Interviewer: The target is a MerR-like DNA binding protein from Flavobacteriaceae: MKSTEYITVTQLCTQYKVTSQWFHKLHDTGLIHITTVEEQPCVSLQAIHQVDKIMRLHQELHVNAEGIDIILNLLEKIDTLQLEMNSLKSRLNIYDTEQ

The starting binder is an antibody Fv, numbered sequentially along each chain: VH: EVQLVQSGAEVKKPGSSVKVSCKASGYIFTLYYISWVRQAPGQGLEWMGEIDPDDGYTYYAQKFQGRVTITADESTSTAYMELSSLRSEDTAVYYCARGAFFRPFILLYWGQGTLVTVSS VL: NFMLTQPHSVSESPGKTVTISCTRSSGSITDYSVQWYQQRPGSAPTTVIYRNNKRMSGVPDRFSGSIDSSSNSASLTISGLKTEDEADYYCQSGDYSEYVMVFGGGTKLTVL

Where do they meet?

Designer: On a mostly helical surface. Heavy CDR3 lies against the target's hydrophobic L57, I71, L72 and L75, and heavy CDR2 faces its H49 and K53. The light chain reaches target H33, Q46, E76 and L83. All structures and binding outcomes here are computed predictions, not measurements.

Interviewer: Take that as the template, meaning the best design so far. Is binding impaired by heavy D52W/light S57F/light Y99E?

Designer: Yes, it's predicted to be impaired. In the template, heavy D52 hydrogen-bonds to target H49 and pairs with K53, while light S57 and Y99 rest on target L83 and Q46. Tryptophan cannot supply that salt bridge, but the mutant has no reliable placement, so blame stays unassigned.

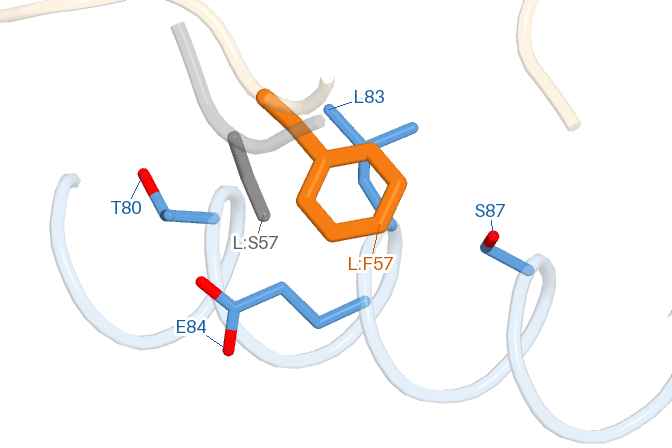
Light S57F near target T80, L83 and E84, with the old side chain gray, the new one orange and target residues blue. The close-ups each come from a single predicted structure, whose polar contacts are dashed; a bond that most other predictions lack is treated as absent in the text.

Interviewer: What's the effect of heavy F102V/light Y99S on binding?

Designer: Negative, by prediction. Heavy F102 lies against target K53, L57 and L72, and light Y99 against target Q46. Both replacements are smaller and may cover too little surface, though the modelled complex is too uncertain to show it.

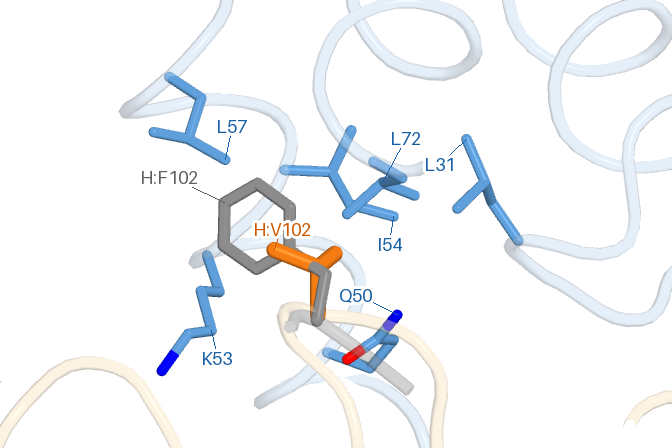
Heavy F102V with target Q50, K53, L57 and L72.

Interviewer: With light Y50A, does the binder hold the target more firmly?

Designer: No, it's expected to hold about as firmly as before, so the template stays. This framework tyrosine covers target E76 and hydrogen-bonds to it, whereas alanine makes no lasting contact. Perhaps the neighboring light R51 engages that glutamate well enough alone.

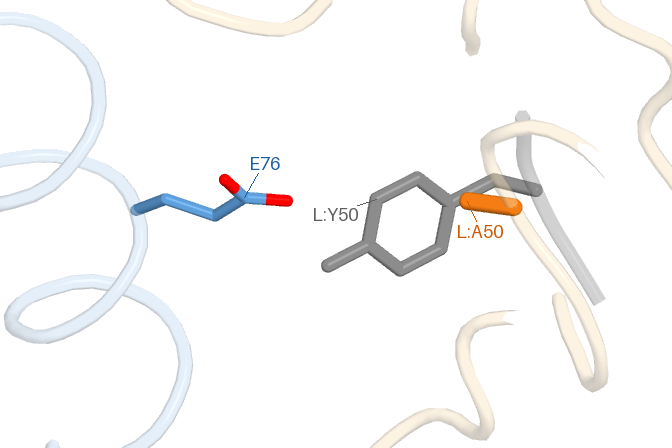
Light Y50A beside target E76.

Interviewer: Judge heavy Y57D/heavy F101Y/light S97L: does binding drop?

Designer: Yes, predicted binding drops, and no dependable arrangement emerges. In the template, heavy Y57 leans on target H49, light S97 makes a backbone hydrogen bond to target S44, and heavy F101 meets target I71, L72 and L75. A hydroxyl may suit that oily patch poorly, but any of the changes could be responsible.

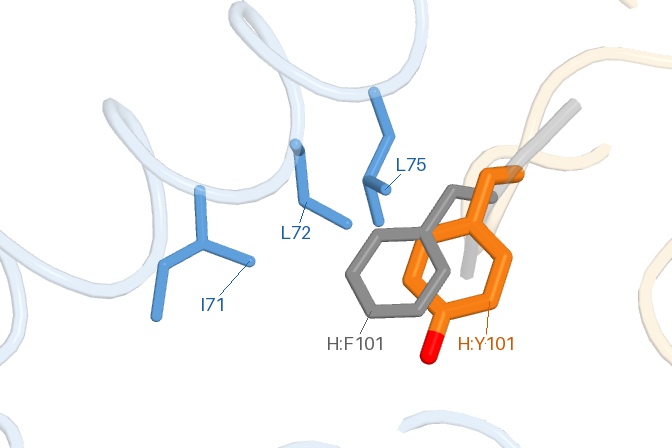
Heavy F101Y with target I71, L72 and L75.

Interviewer: Tell me whether heavy F101W gains or loses affinity.

Designer: It gains a great deal of predicted affinity and becomes the template. The tryptophan keeps target L75, trades I71 and L72 for K53 and L57, and adds a backbone hydrogen bond to Q50. Its larger ring probably spans the hydrophobic surface between these helical segments better.

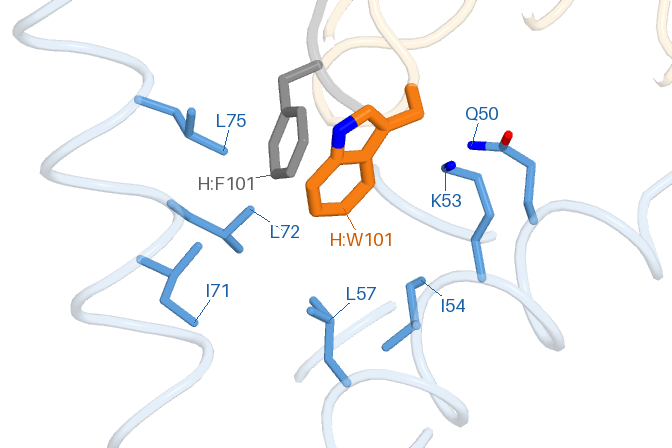
Heavy F101W among target Q50, K53, L57, I71, L72 and L75.

Interviewer: Does light Y50V/R51L give better affinity than the template has?

Designer: No, far poorer computed affinity. Light R51 loses its salt bridge to target E76, and neither new residue keeps a steady contact. Light Y50 only grazes the target in this template and tolerates alanine in the starting one, so the lost charge is the likelier cause.

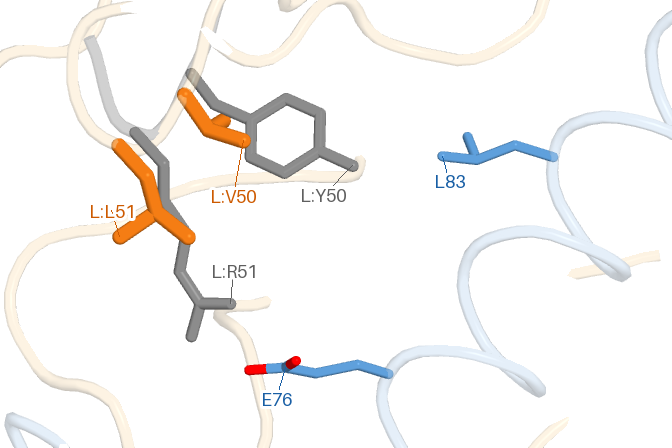
Light Y50V/R51L with target E76 and L83.

Interviewer: Is binding impaired by light Y96D?

Designer: Yes, the prediction has it impaired. This CDR3 tyrosine lies along the target's L31, I32 and H33 loop and hydrogen-bonds to the G30 backbone. Aspartate offers just a backbone hydrogen bond to target S44, apparently a poor exchange for the ring here.

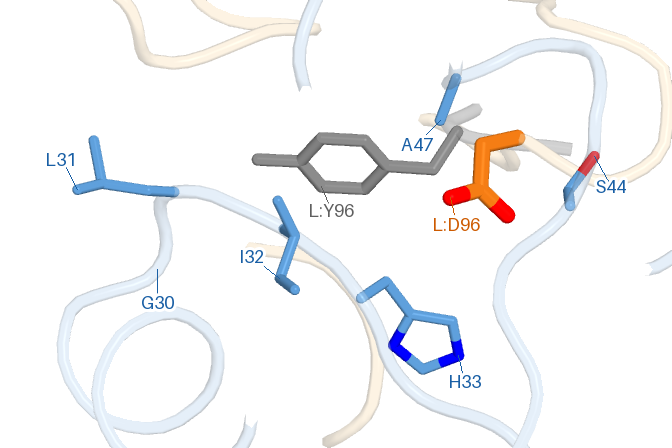
Light Y96D with target G30, L31, I32, H33 and S44.

Interviewer: What does light D31E/Y96D/E98D do to binding?

Designer: Negative, as modelled. Light 31 still touches target H33, and light 98 remains marginal. Light D96 reaches target S44 and A47 but again gives up the loop, which plausibly explains the result, given how it fares alone.

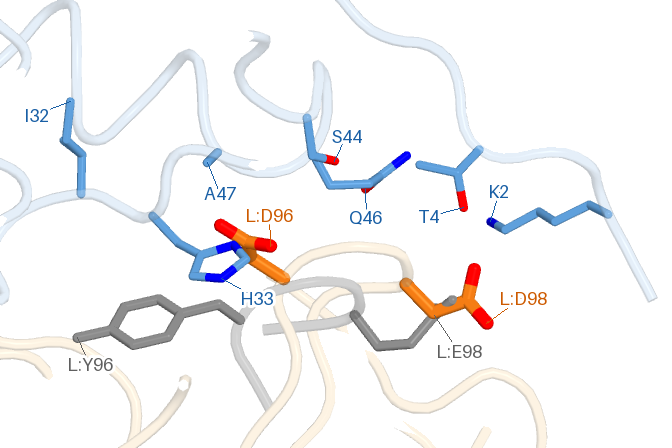
Light Y96D/E98D with target T4, H33, S44, Q46 and A47.

Interviewer: With light M56R/Y99W, is the grip firmer?

Designer: Yes, it's predicted to be firmer, and both changes enter the template. In CDR2, light 56 exchanges contact with target L83 for a salt bridge to D79. Light W99 covers the same target Q46, A47 and Q50 as the tyrosine. The complementary charge, the broader ring or both could help.

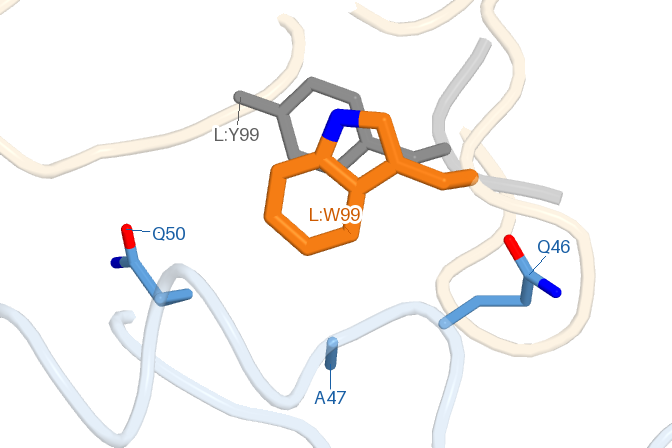
Light Y99W with target Q46, A47 and Q50.

Interviewer: Judge heavy D55W/heavy F102H/light Y96D: does binding drop?

Designer: No, modelled binding climbs, and all three carry forward. Heavy D55 only brushes target H49, whereas tryptophan spreads over the target's H49, D52, K53 and R56. Heavy 102 leaves target K53, I54 and L57 for L75 and a hydrogen bond to D79. Light D96 now touches target H33 and A47 and bonds to the H33 backbone. Since it is unfavorable alone in an earlier template, it may depend on its new surroundings or simply be outweighed.

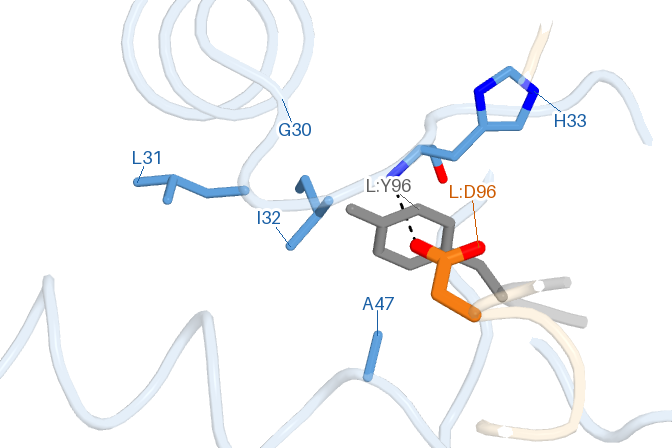
Light Y96D with target G30, L31, I32, H33 and A47.

Interviewer: Does heavy H102A/light Y32H gain or lose affinity?

Designer: It loses predicted affinity heavily. Alanine makes a backbone hydrogen bond to target Q50 but drops the histidine's contacts with L75 and D79. Light 32, in CDR1, touches target H33 either way. That suggests the shortened heavy side chain matters more, without proving it.

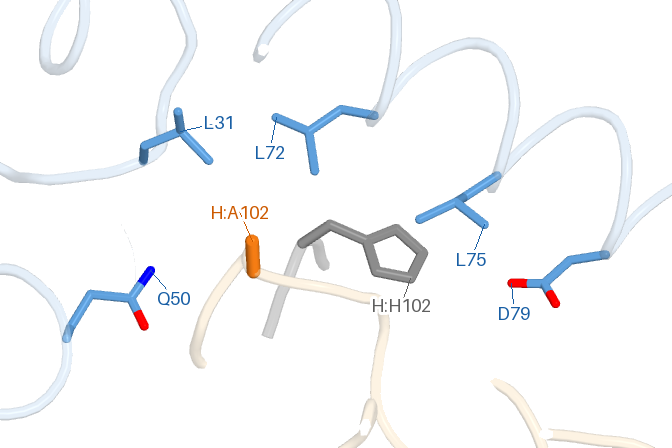
Heavy H102A with target Q50, L75 and D79.

Interviewer: Does heavy H102Y improve on the template's affinity?

Designer: No, computed affinity is about equal, and histidine stays. Tyrosine likewise lies against target L75 and D79 and hydrogen-bonds to the latter, so either polar ring seems to serve. Heavy Y32 loses its hydrogen bonds to target D79 and Q82 at no evident cost.

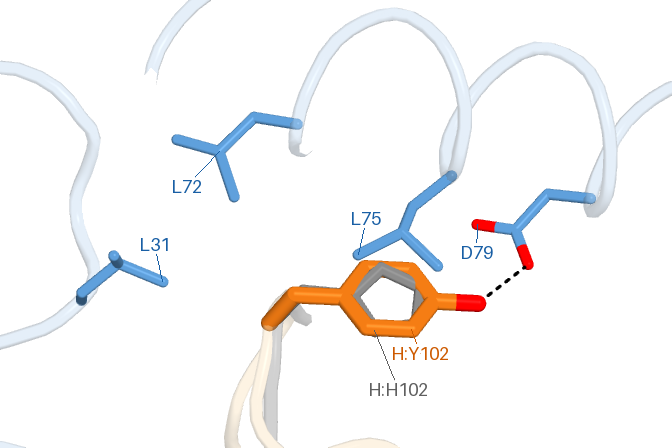
Heavy H102Y with target L31, L72, L75 and D79.

Interviewer: Is binding impaired by heavy Y32T/D54E/H102W?

Designer: Yes, severely, in the prediction. Heavy T32 lacks the tyrosine's bonds to target D79 and Q82, and heavy 54 stays peripheral. Heavy W102 moves from target L75 and D79 to L57, I68, I71 and L72. Those look like suitable partners, so the contacts don't fully explain a fall this large.

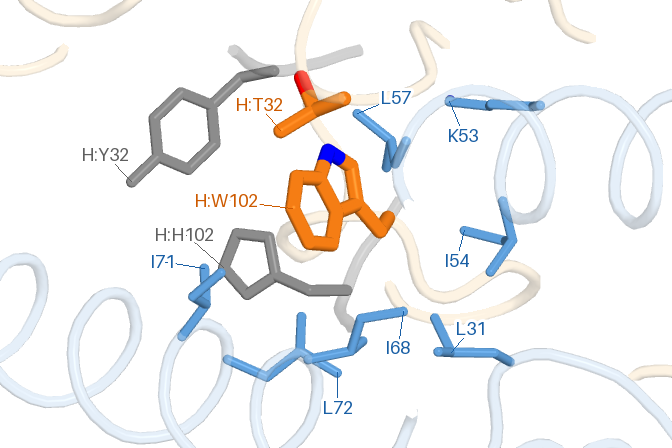
Heavy Y32T/H102W with target L57, I68, I71 and L72.

Interviewer: What's the effect of heavy W101L/light D96Y?

Designer: Strongly negative for predicted binding, with no trustworthy placement. In the template, heavy W101 spans target L31, K53, I54, L72 and L75, and light D96 holds target H33 and A47. Leucine probably cannot fill the tryptophan's space, though the light change may also contribute.

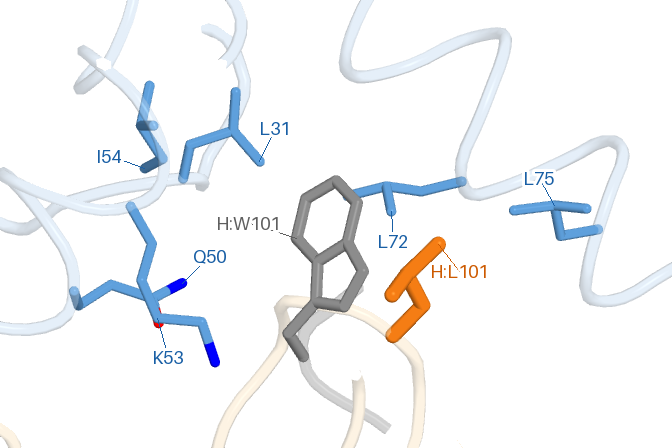
Heavy W101L among target L31, K53, I54, L72 and L75.

Interviewer: With light S97P/E98T/W99Y, does the binder hold on more firmly?

Designer: No, it's expected to hold far less firmly. The template's three CDR3 residues supply hydrogen bonds to target S44 and T4 and cover A47 and Q50. Proline restricts the backbone and could distort this loop, but the mutant's position on the target is unresolved.

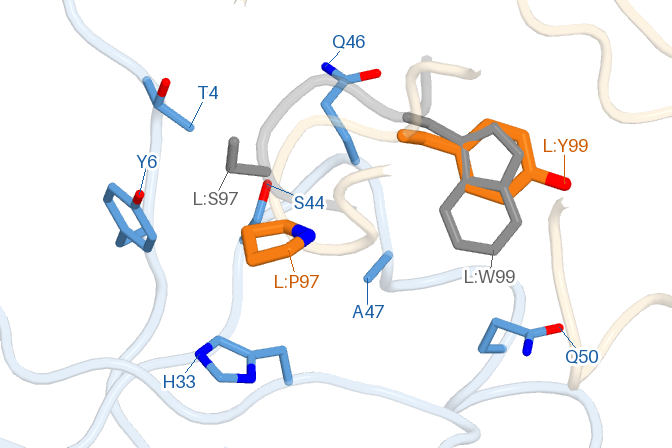
Light S97P/W99Y, overlaid on the template's pose, with target T4, S44, A47 and Q50.

Interviewer: Judge heavy R103S/Y109K: does binding drop?

Designer: Yes, computed binding drops sharply, leaving no credible docking. In the template, heavy R103 pairs with target E76 and D79, while heavy Y109 rests on target L83 and N86 and bonds to the L83 backbone. Removing both the charge pairing and the ring probably strips too much from that helix.

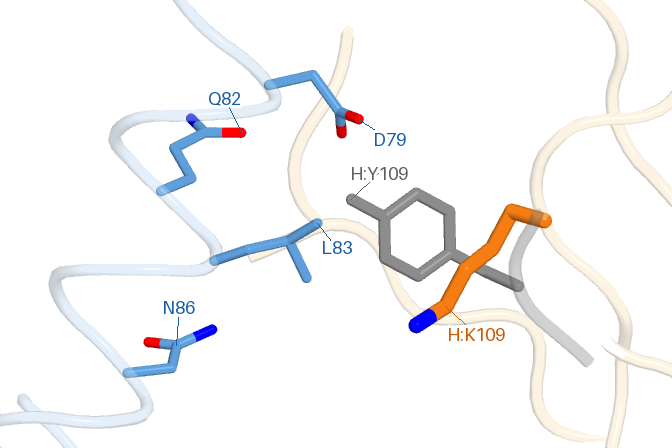
Heavy Y109K with target D79, Q82, L83 and N86.

Interviewer: Tell me whether heavy H102L/light S97A gains or loses affinity.

Designer: It gains predicted affinity and becomes the template. Leucine leaves target L75 and D79 to settle against L31, K53, I54 and L57, with a backbone hydrogen bond to Q50. Heavy W101 meanwhile picks up target L57 and I68. Light A97 loses the bond to target S44 and only skims the surface. A snugger hydrophobic fit seems likely, although neither change appears alone.

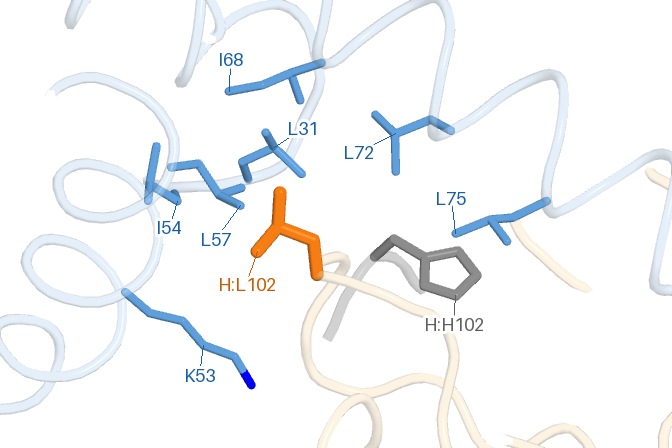
Heavy H102L with target L31, K53, I54, L57 and L75.

Interviewer: Does heavy Y109F give better affinity than the template?

Designer: No, about equal as modelled, so tyrosine stays. Phenylalanine keeps contact with target D79 and L83 without the hydrogen bond, suggesting the hydroxyl is dispensable. Other shifts may offset each other: light R56 loses its salt bridge to target D79, and heavy E1 gains one to target K89.

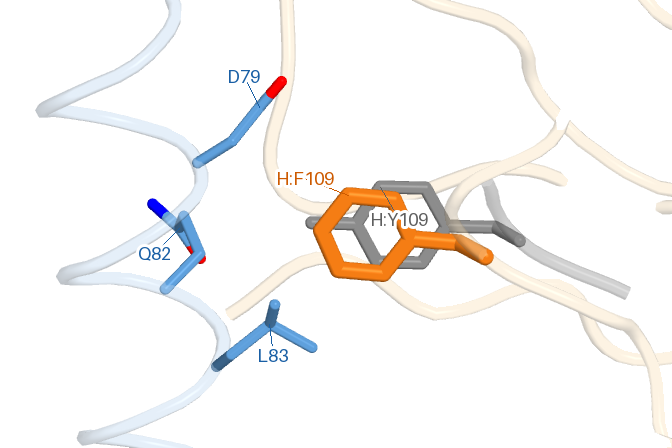
Heavy Y109F with target D79, Q82 and L83.

Interviewer: Which design ranks highest overall?

Designer: The one carrying heavy D55W/F101W/F102L and light M56R/Y96D/S97A/Y99W. It is predicted to bind far better than the start, with a confidently modelled interface: VH: EVQLVQSGAEVKKPGSSVKVSCKASGYIFTLYYISWVRQAPGQGLEWMGEIDPDWGYTYYAQKFQGRVTITADESTSTAYMELSSLRSEDTAVYYCARGAWLRPFILLYWGQGTLVTVSS VL: NFMLTQPHSVSESPGKTVTISCTRSSGSITDYSVQWYQQRPGSAPTTVIYRNNKRRSGVPDRFSGSIDSSSNSASLTISGLKTEDEADYYCQSGDDAEWVMVFGGGTKLTVL

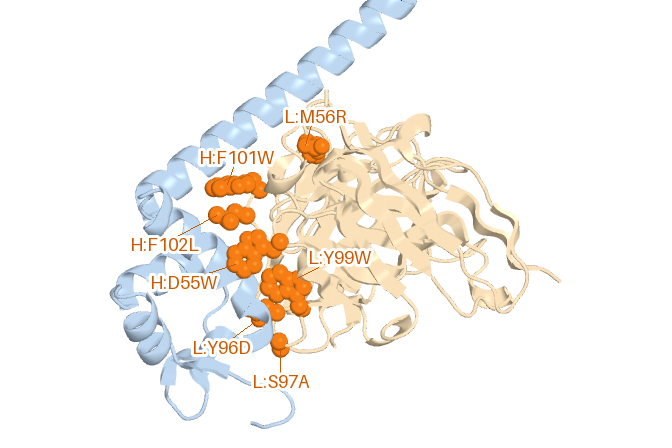
The whole final complex, with the target pale blue, the binder pale orange and side chains that differ from the start as orange spheres.

Interviewer: What does this target want from a binder?

Designer: The predictions favor a hydrophobic center in heavy CDR3. Tryptophan at heavy 101 has the clearest support, ending up against target L57, I68, I71, L72 and L75. Beside it, heavy 102 can use leucine against target L31 and I54, or histidine or tyrosine toward D79. Broad rings at heavy 55 and light 99 cover the target helix from Q46 to R56, though both arrive alongside other changes.

Around that center they favor complementary charges: heavy D52 and D54 facing target K53 and R56, and light R51 and R56 facing target E76 and D79. The light Y50 ring and heavy Y109 hydroxyl each look optional, while the choice at light 96 seems to depend on context.

They argue against shrinking heavy 101, putting alanine, valine or tryptophan at heavy 102, removing the arginines at light 51 or heavy 103, and placing proline at light 97. Each of those warnings comes from mutants with several changes, so it marks a risk rather than an isolated cause.